The target is thiol-disulfide oxidoreductase DCC, a bacterial protein: MTYFFIYDGKCNLCVSVVQLLETFDKGDIFRYIPMQDEDSLSRLGVTPKDCEQGMILIDADRPERRWQGSDAAEELGNLLPGGSLFVSAYRALPGMKWTGDRVYEQIRDNRYQLFGQRTDIYHSTYPGDCETCNYPT
The binder is a 78-residue miniprotein, and its starting design reads: QSFLEFDDLLVEELKNSGNPNAKKFVEAVEKIVDAIIKKAEEEAEEEEEEEGERRLLPVVMAARHLQFVALVNYAFHN

This is the structural model for those sequences.
Amino acid sequence: MTYFFIYDGKCNLCVSVVQLLETFDKGDIFRYIPMQDEDSLSRLGVTPKDCEQGMILIDADRPERRWQGSDAAEELGNLLPGGSLFVSAYRALPGMKWTGDRVYEQIRDNRYQLFGQRTDIYHSTYPGDCETCNYPT
Amino acid sequence: QSFLEFDDLLVEELKNSGNPNAKKFVEAVEKIVDAIIKKAEEEAEEEEEEEGERRLLPVVMAARHLQFVALVNYAFHN
């Protein structure tokens, strides 16, 4: 099962995390698409406005299944080896998810100025594309 | 090898990013997580060892996932 991970290719922190995932996963679960790749995003039905809401994860086998923001962060953890147990505890214990969602809202509502933005777009060595996707045609 | 390994690598990546706001955020999240775990450890000591350990593990797992989500969300909004 493969997931598309959509990221801002000009964001230094975003690229750092993508590079860490590339080293860790080696293209097994994730394939990566910079939000600047308009052709790939168009085939997935992802607009530039969608990308303003943070990272996007899409199930490549079932592209209607997609996550954004904090939900995408939870699903990212769920997909890592052994991560489903951690996600299950997080979701089951009273107040944990509530706290995480409150932290996310603070991050979203109190954005810091980007630090060290790239002049070029980072392109993954594990690129994603769905040639067969016609979403939303 | 797994979620915890990646979570630990993520902490180091953000702390060493050269972004002083990222380092401060990670340290703040670590303090919250440590406080959650410390409180759970104190409550576990008030119980029998096996029951205390059984209650402690899910709290540690949930707190580590809370940390993970916070750091990921921070990186992709900054």
């Amino acid at each position: 099962m493969t997931y598309f991970f959509i990221y801002d290719g000009k964001c230094n922190l975003c690229v750092s995390v993508v590079q860490l995932l590339e080293t860790f996963d080696k293209g097994d679960i994730f394939r990566y698409i910079p939000m600047q790749d308009e052709d790939s995003l168009s085939r997935l039905g992802v607009t530039p406005k969608d990308c303003e809401q943070g990272m996007i994860l899409i199930d490549a086998d079932r592209p209607e299944r997609r996550w954004q923001g904090s939900d995408a962060a939870e699903e990212l953890g769920n997909l890592l080896p052994g991560g489903s147990l951690f996600v299950s505890a997080y979701r089951a214990l009273p107040g944990m998810k509530w706290t995480g969602d409150r932290v996310y809202e603070q991050i979203r509502d109190n954005r810091y100025q980007l630090f060290g933005q790239r002049t070029d777009i980072y392109h993954s060595t594990y690129p994603g594309d769905c040639e067969t996707c016609n979403y939303p045609t | 090898q797994s979620f915890l390994e990646f979570d630990d690598l993520l902490v180091e990546e953000l702390k060493n990013s050269g972004n002083p706001n990222a380092k401060k955020f990670v340290e703040a999240v670590e303090k919250i997580v440590d406080a959650i775990i410390k409180k759970a450890e104190e409550e576990a000591e008030e119980e029998e060892e096996e029951e205390g350990e059984r209650r402690l593990l899910p709290v540690v797992m949930a707190a580590r996932h809370l940390q993970f989500v916070a750091l990921v969300n921070y990186a992709f909004h900054n």
Every structure and effect described here is computed by a structural model, so each is a likely prediction that no experiment has checked.

What happens when glutamate takes the place of Ile32 and tryptophan takes the place of Val59 in the starting design? Ile32, in the binder's second helix, has no steady contact with the target, while Val59, in the third helix, rests against the target's Leu93. The modelled interaction gets stronger, and both mutations are carried forward. Trp59 keeps Leu93 and adds the target's Met96, which the binder's Leu66 now reaches too. The larger aromatic side chain probably covers more of this greasy patch; Glu32 still touches nothing, though its share in the gain can't be separated out.

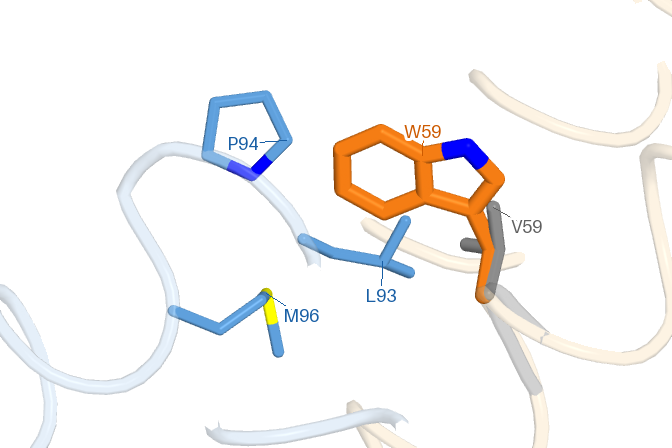
Tryptophan in place of the binder's Val59, with the old side chain in gray, the new one in orange and the target's Leu93, Pro94 and Met96 in blue. Here and below, any dashes link polar atoms that lie close in one sampled model; the discussion ignores those that don't recur across predictions.

The binder's Phe3 sits at the start of the first helix, against the target's Gly77, Leu80, Gly83 and Phe86, and its backbone hydrogen-bonds to the backbone of the target's Pro81. What does alanine in place of Phe3 do? Predicted affinity decreases, so the running best stands. Ala3 keeps the backbone hydrogen bond but, of the four side-chain neighbors, only Leu80. The small methyl group likely leaves much of the greasy surface uncovered, and the surviving backbone bond doesn't make up for it.

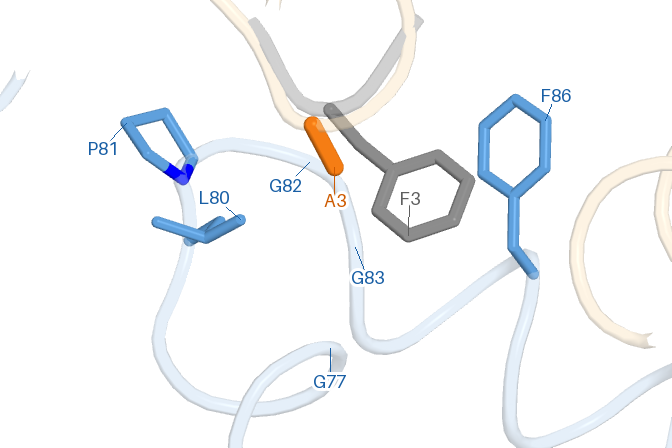
Alanine in place of the binder's Phe3, beside the target's Gly77, Leu80, Pro81, Gly82, Gly83 and Phe86.

Next, consider proline in place of Ser2 together with tryptophan in place of Glu13. Ser2, in the loop before the first helix, only grazes the target's Phe24 and Pro81; Glu13, further along that helix, lies against the target's Ser16. How does the pair fare? The modelled interaction gets much weaker, and neither mutation is kept. Yet Pro2 sits more firmly on Phe24 and Pro81, and Trp13 still meets Ser16. Elsewhere, the binder's Leu10 loses the target's Val17 and its Asn73 loses contact with Ser70. One possible reason is that a bulky, greasy tryptophan suits polar Ser16 poorly, but the design doesn't show which mutation does the harm.

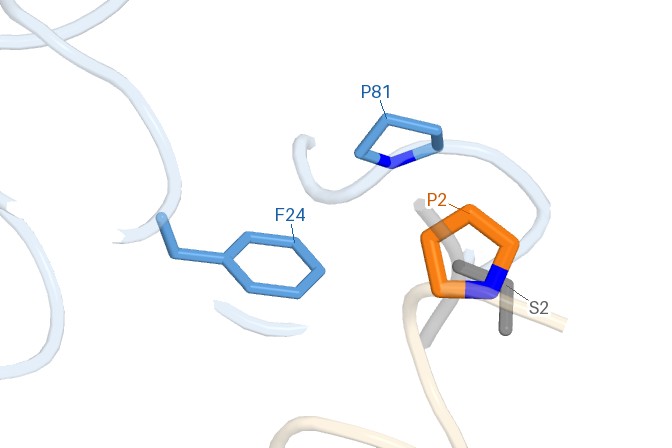
Proline in place of the binder's Ser2, near the target's Phe24 and Pro81.

Suppose three mutations arrive at once: arginine in place of Phe3, aspartate in place of Glu13 and leucine in place of Ala62. Phe3 fills its greasy site by Leu80 and Phe86, Glu13 touches the target's Ser16, and Ala62, in the third helix, rests on the target's Ala89 and Met96. Does the binder still hold? Predicted affinity decreases sharply, and the running best is unchanged. The model no longer places this binder on the target with any confidence, so there are no new contacts to read. A charged arginine is probably a poor tenant for the greasy site of Phe3, though the other two mutations may share the blame.

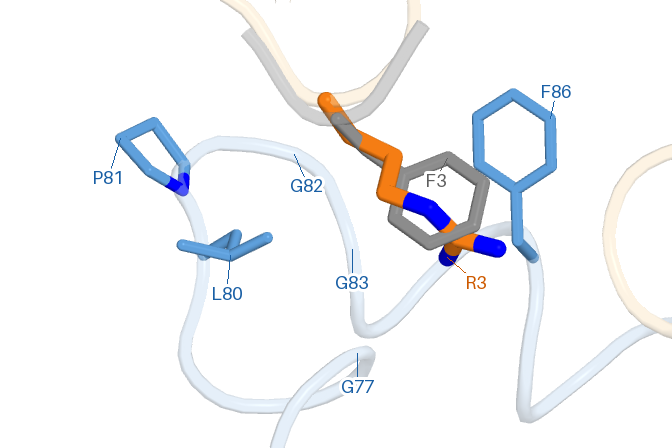
Arginine in place of the binder's Phe3, with the target's Gly77, Leu80, Pro81, Gly82, Gly83 and Phe86.

Can histidine replace Glu13 while phenylalanine replaces Arg64? Glu13 lies against the target's Ser16, and Arg64, in the third helix, lies against the target's Phe86. The modelled interaction is about as strong as before, so the running best stays in place. His13 hydrogen-bonds to Ser16 and also reaches the target's Leu20, while Phe64 keeps Phe86. These added contacts bring no clear predicted benefit, and the contacts don't say why; the two mutations might also offset each other.

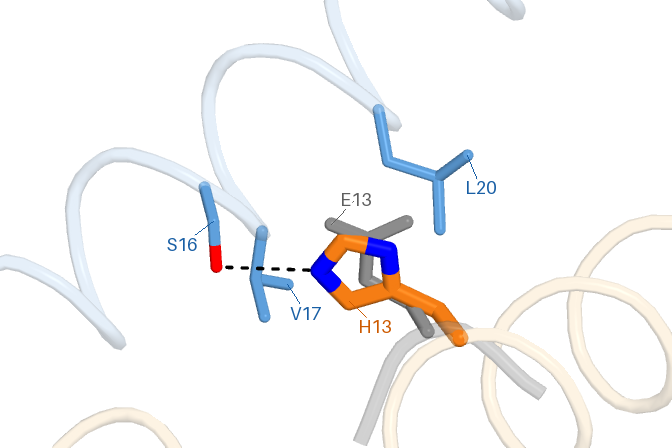
Histidine in place of the binder's Glu13, near the target's Ser16, Val17 and Leu20.

Glu5 is in the first helix and does no more than brush the target's Phe24. What does proline in place of Glu5 change? Here the modelled interaction gets far weaker, and the mutation is dropped. Pro5 brushes Phe24 just as lightly, so the direct contact explains nothing. The losses lie elsewhere: the binder's Phe3 leaves the target's Gly77, Leu10 leaves Val17 and Asn73 leaves Ser70. Proline is rigid and often disturbs a helix, which may be what shifts these neighbors.

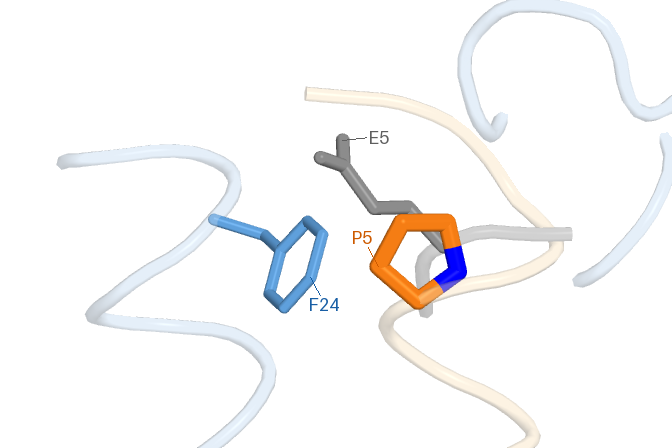
Proline in place of the binder's Glu5, near the target's Phe24.

Now tyrosine goes in place of Phe3, and lysine in place of Ala75. Phe3 has the greasy contacts and backbone hydrogen bond already described; Ala75, near the end of the third helix, skims the target's Cys11, Leu13, Cys14 and Val17. Is this a better fit? Predicted affinity decreases greatly, and the running best remains. Tyr3 keeps every contact of Phe3, backbone bond included, while Lys75 moves onto the target's Gln53 and Gly54. The binder's Glu13, Asn19 and Ile36 lose their contacts with the target. A long, charged lysine may sit badly beside this mostly greasy patch, but tyrosine's extra polar group can't be ruled out as a cause.

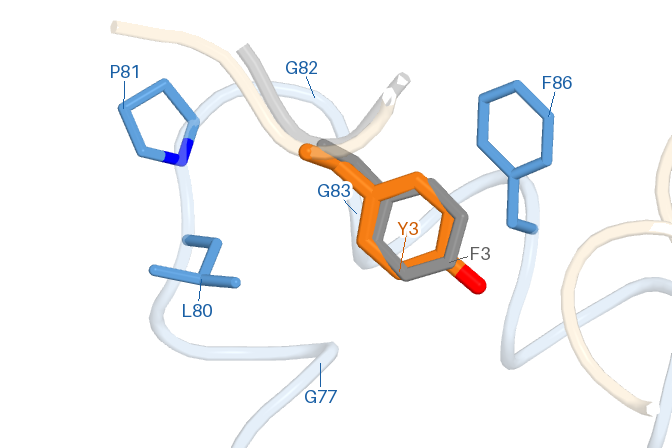
Tyrosine in place of the binder's Phe3, with the target's Gly77, Leu80, Pro81, Gly82, Gly83 and Phe86.

In the middle of the third helix, the binder's His65 lies against the target's Glu74, Phe86, Val87 and Tyr90. What follows from phenylalanine in place of His65? The modelled interaction gets stronger, and Phe65 joins the running best. It holds all four of those contacts and adds the target's Gly77, while the binder's Asn78 gains a hydrogen bond to the backbone of Tyr112. Since this is the only mutation, the predicted gain belongs to it, probably because a greasy ring suits Phe86, Val87 and Tyr90 better than histidine's more polar one.

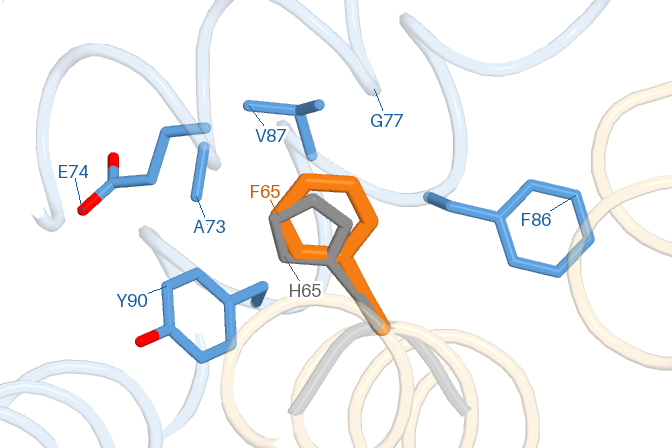
Phenylalanine in place of the binder's His65, among the target's Ala73, Glu74, Gly77, Phe86, Val87 and Tyr90.

Back in the first loop, Ser2 makes only faint contact with the target's Phe24 and Pro81. Does asparagine in place of Ser2 matter? Predicted affinity hardly moves, and the running best keeps its serine. Asn2 touches the same two residues just as faintly, though Asn78 loses its hydrogen bond to the backbone of Tyr112. One polar side chain replaces another where little contact is made, which likely explains the small effect.

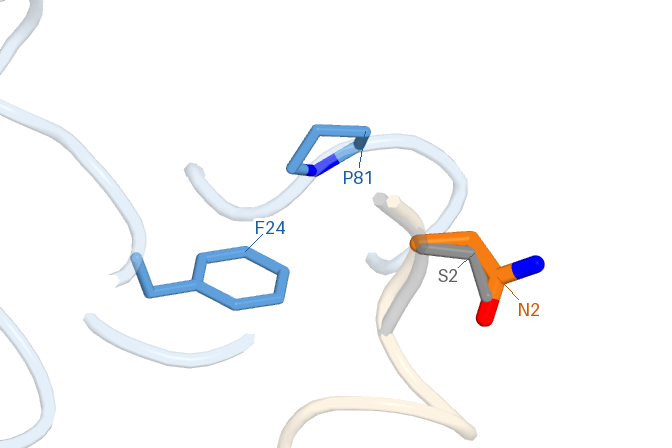
Asparagine in place of the binder's Ser2, near the target's Phe24 and Pro81.

Three mutations now fall at the end of the third helix: alanine in place of Asn73, proline in place of Phe76 and proline in place of His77. Asn73 hydrogen-bonds to the target's Ser70 and touches Tyr104; Phe76 lies among the target's Phe5, Cys14, Val17, Val18 and Met55; His77 meets Tyr104, Ile107 and Arg108. What becomes of the interface? The modelled interaction gets very much weaker, and all three are discarded. Ala73 touches Tyr104 and Ile107, but Pro76 is left with Gly54 alone, and Pro77 only skims Asp8, Met35 and Arg111. Losing the large aromatic ring at position 76 is a likely cause, though the mutations can't be told apart.

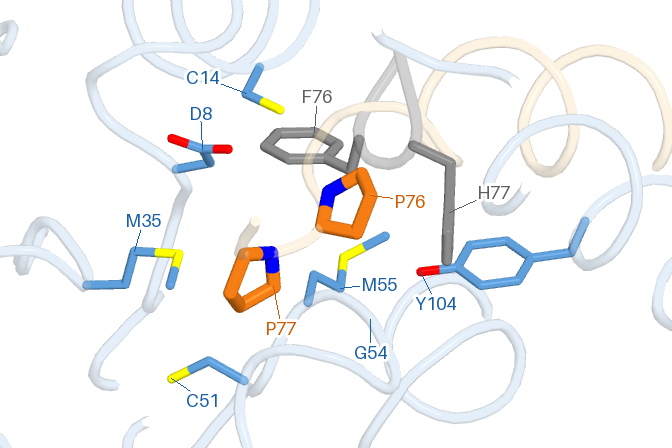
Proline in place of the binder's Phe76 and His77, with the target's Asp8, Cys14, Met35, Cys51, Gly54, Met55 and Tyr104.

What if threonine replaces Glu13 and serine replaces Ala22? Glu13 rests on the target's Ser16, and Ala22, in the second helix, lightly meets the target's Leu13. Predicted affinity stays about level, so neither mutation is adopted. Thr13 still touches Ser16, while Ser22 has no steady contact. Both changes are small and lie where the binder makes little contact, which fits the flat result.

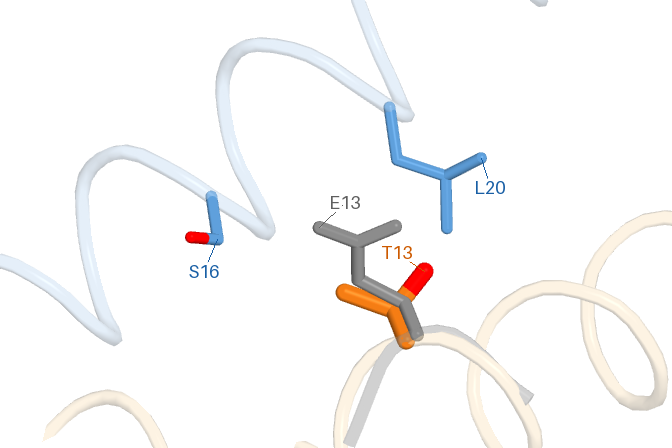
Threonine in place of the binder's Glu13, near the target's Ser16 and Leu20.

Phe3 is tested again, this time with isoleucine in its place and methionine in place of Ile36. Phe3 still has its greasy neighbors and its backbone bond to Pro81; Ile36, in the second helix, just reaches the target's Met96. Will a greasy but non-aromatic side chain serve? The modelled interaction gets weaker, and the running best holds. Ile3 keeps all the contacts of Phe3, and Met36 reaches Met96 no better than before. Leu10 loses Val17, and Asn78 loses its bond to the backbone of Tyr112. The missing aromatic ring may matter at position 3, but the contacts there don't show it, and Met36 may contribute.

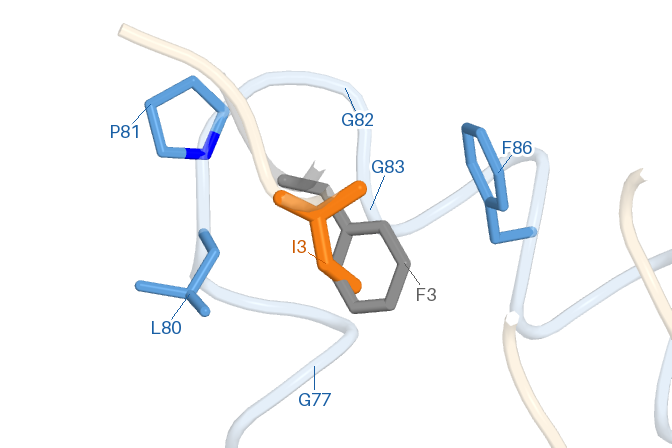
Isoleucine in place of the binder's Phe3, beside the target's Gly77, Leu80, Pro81, Gly82, Gly83 and Phe86.

Consider valine in place of Leu4, leucine in place of Pro58 and threonine in place of Val69. Leu4, in the first helix, touches the target's Phe86; Pro58, opening the third helix, touches Leu93; Val69, further along it, touches Ala73 and Glu74. Do they help together? Predicted affinity increases, and all three enter the running best. Val4 keeps Phe86, Leu58 just grazes Ala89 and Leu93, and Thr69 turns up against Tyr90 instead. The binder's Val72 gains Met55, while Asn73 loses Ser70, hydrogen bond included. The contacts don't clearly explain the gain, and none of the three can claim it alone.

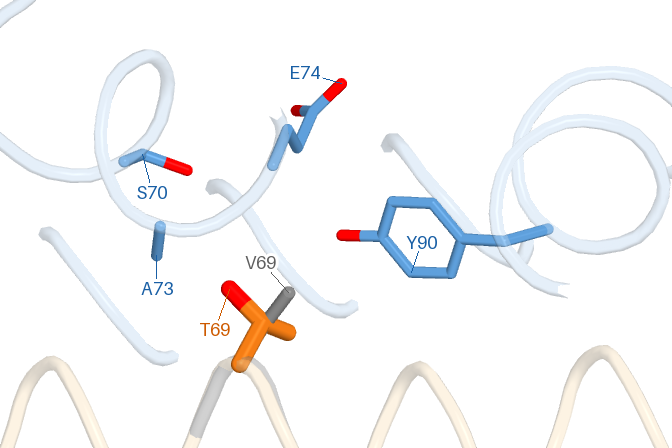
Threonine in place of the binder's Val69, with the target's Ser70, Ala73, Glu74 and Tyr90.

Phe6, in the first helix, nestles among the target's Leu20, Leu21, Phe24 and Leu80. Does tryptophan in place of Phe6 improve on it? The modelled interaction gets weaker, so phenylalanine stays. Trp6 touches the same four residues, but the binder's Leu10 loses Val17 and its Val72 loses Ala73. The larger side chain may be too big for this spot, nudging its neighbors away.

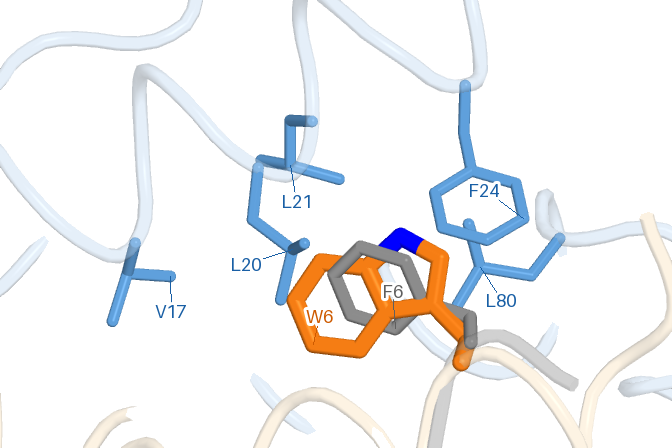
Tryptophan in place of the binder's Phe6, among the target's Val17, Leu20, Leu21, Phe24 and Leu80.

What if valine returns in place of Trp59 while proline replaces Phe76? Trp59 covers the target's Leu93, Pro94 and Met96, and Phe76 touches Phe5, Cys14, Val17, Val18 and Met55. Predicted affinity decreases steeply, and the running best is untouched. Val59 retains only Leu93, and Pro76 only Met55. Two large aromatic side chains give way to smaller ones, so lost greasy contact is the likely reason, with the shares of each unknown.

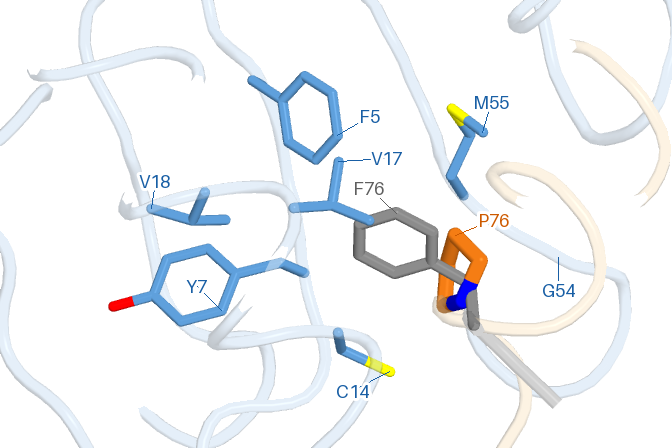
Proline in place of the binder's Phe76, with the target's Phe5, Tyr7, Cys14, Val17, Val18, Gly54 and Met55.

One more design puts isoleucine in place of Asn19, valine in place of Ile36 and valine in place of Ala62. Asn19, in a loop, touches the target's Phe115; Ile36 barely meets Met96; Ala62 lies against Ala89 and Met96. Does the added greasy bulk at 19 and 62 pay off? The modelled interaction gets far weaker, and none of the three is kept. Ile19 holds Phe115, Val36 has no steady contact, and Val62 gains Leu93. Meanwhile Trp59 loses Pro94 and Met96, and Phe65 loses Gly77. Extra bulk at position 62 may crowd its neighbors, though the other mutations could also be at fault.

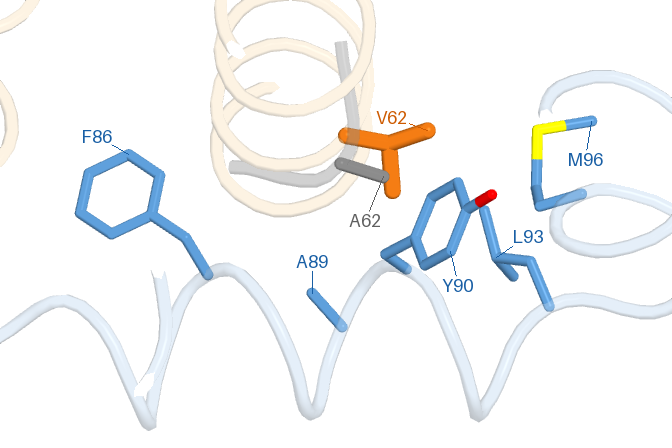
Valine in place of the binder's Ala62, near the target's Phe86, Ala89, Tyr90, Leu93 and Met96.

The best design overall is therefore the one carrying valine at 4, glutamate at 32, leucine at 58, tryptophan at 59, phenylalanine at 65 and threonine at 69. Its predicted affinity is far higher than that of the starting design.

The sequence of this best design is: QSFVEFDDLLVEELKNSGNPNAKKFVEAVEKEVDAIIKKAEEEAEEEEEEEGERRLLLWVMAARFLQFTALVNYAFHN

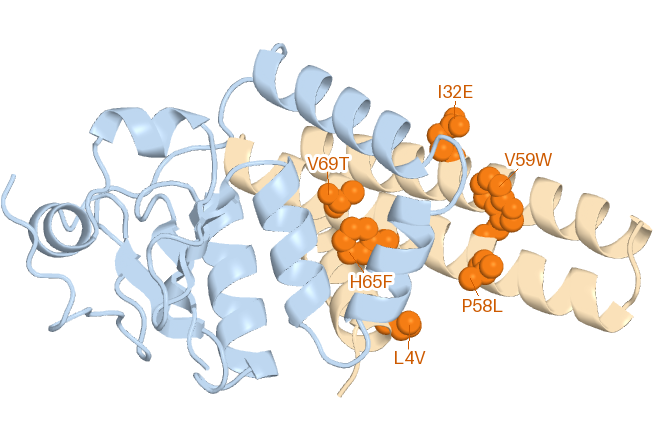
The whole final complex, with the target in pale blue, the binder in pale orange and the side chains that differ from the start as orange spheres.

What does this target want from a binder? The predictions favor large, greasy side chains on the first and third helices, set against its own greasy surface. Phenylalanine is the best choice seen at position 3: alanine alone weakens the modelled interaction, and isoleucine, tyrosine and arginine all come in weaker designs, though each with other mutations. At position 6, phenylalanine is predicted to beat the larger tryptophan. At position 65, a greasy ring is predicted to beat histidine, the clearest single gain. Tryptophan at 59 and phenylalanine at 76 also look valuable, but the designs that test them always change something else as well.

Size has limits. Alanine at 62 seems best left small, since both designs that enlarge it are predicted to do much worse, again in mixed company. Positions 2 and 13 look more forgiving: asparagine at 2 changes little, as do histidine and threonine at 13 in their pairs, so polar side chains are reasonable there. The hydrogen bond from Asn73 to the target's Ser70 appears dispensable, because the best design lacks it. The predictions advise against proline at position 5, and they give reason to avoid it at 76 and to be wary of lysine at 75. Finally, keeping a contact is no guarantee: several weaker designs hold theirs at the mutated position and lose others elsewhere.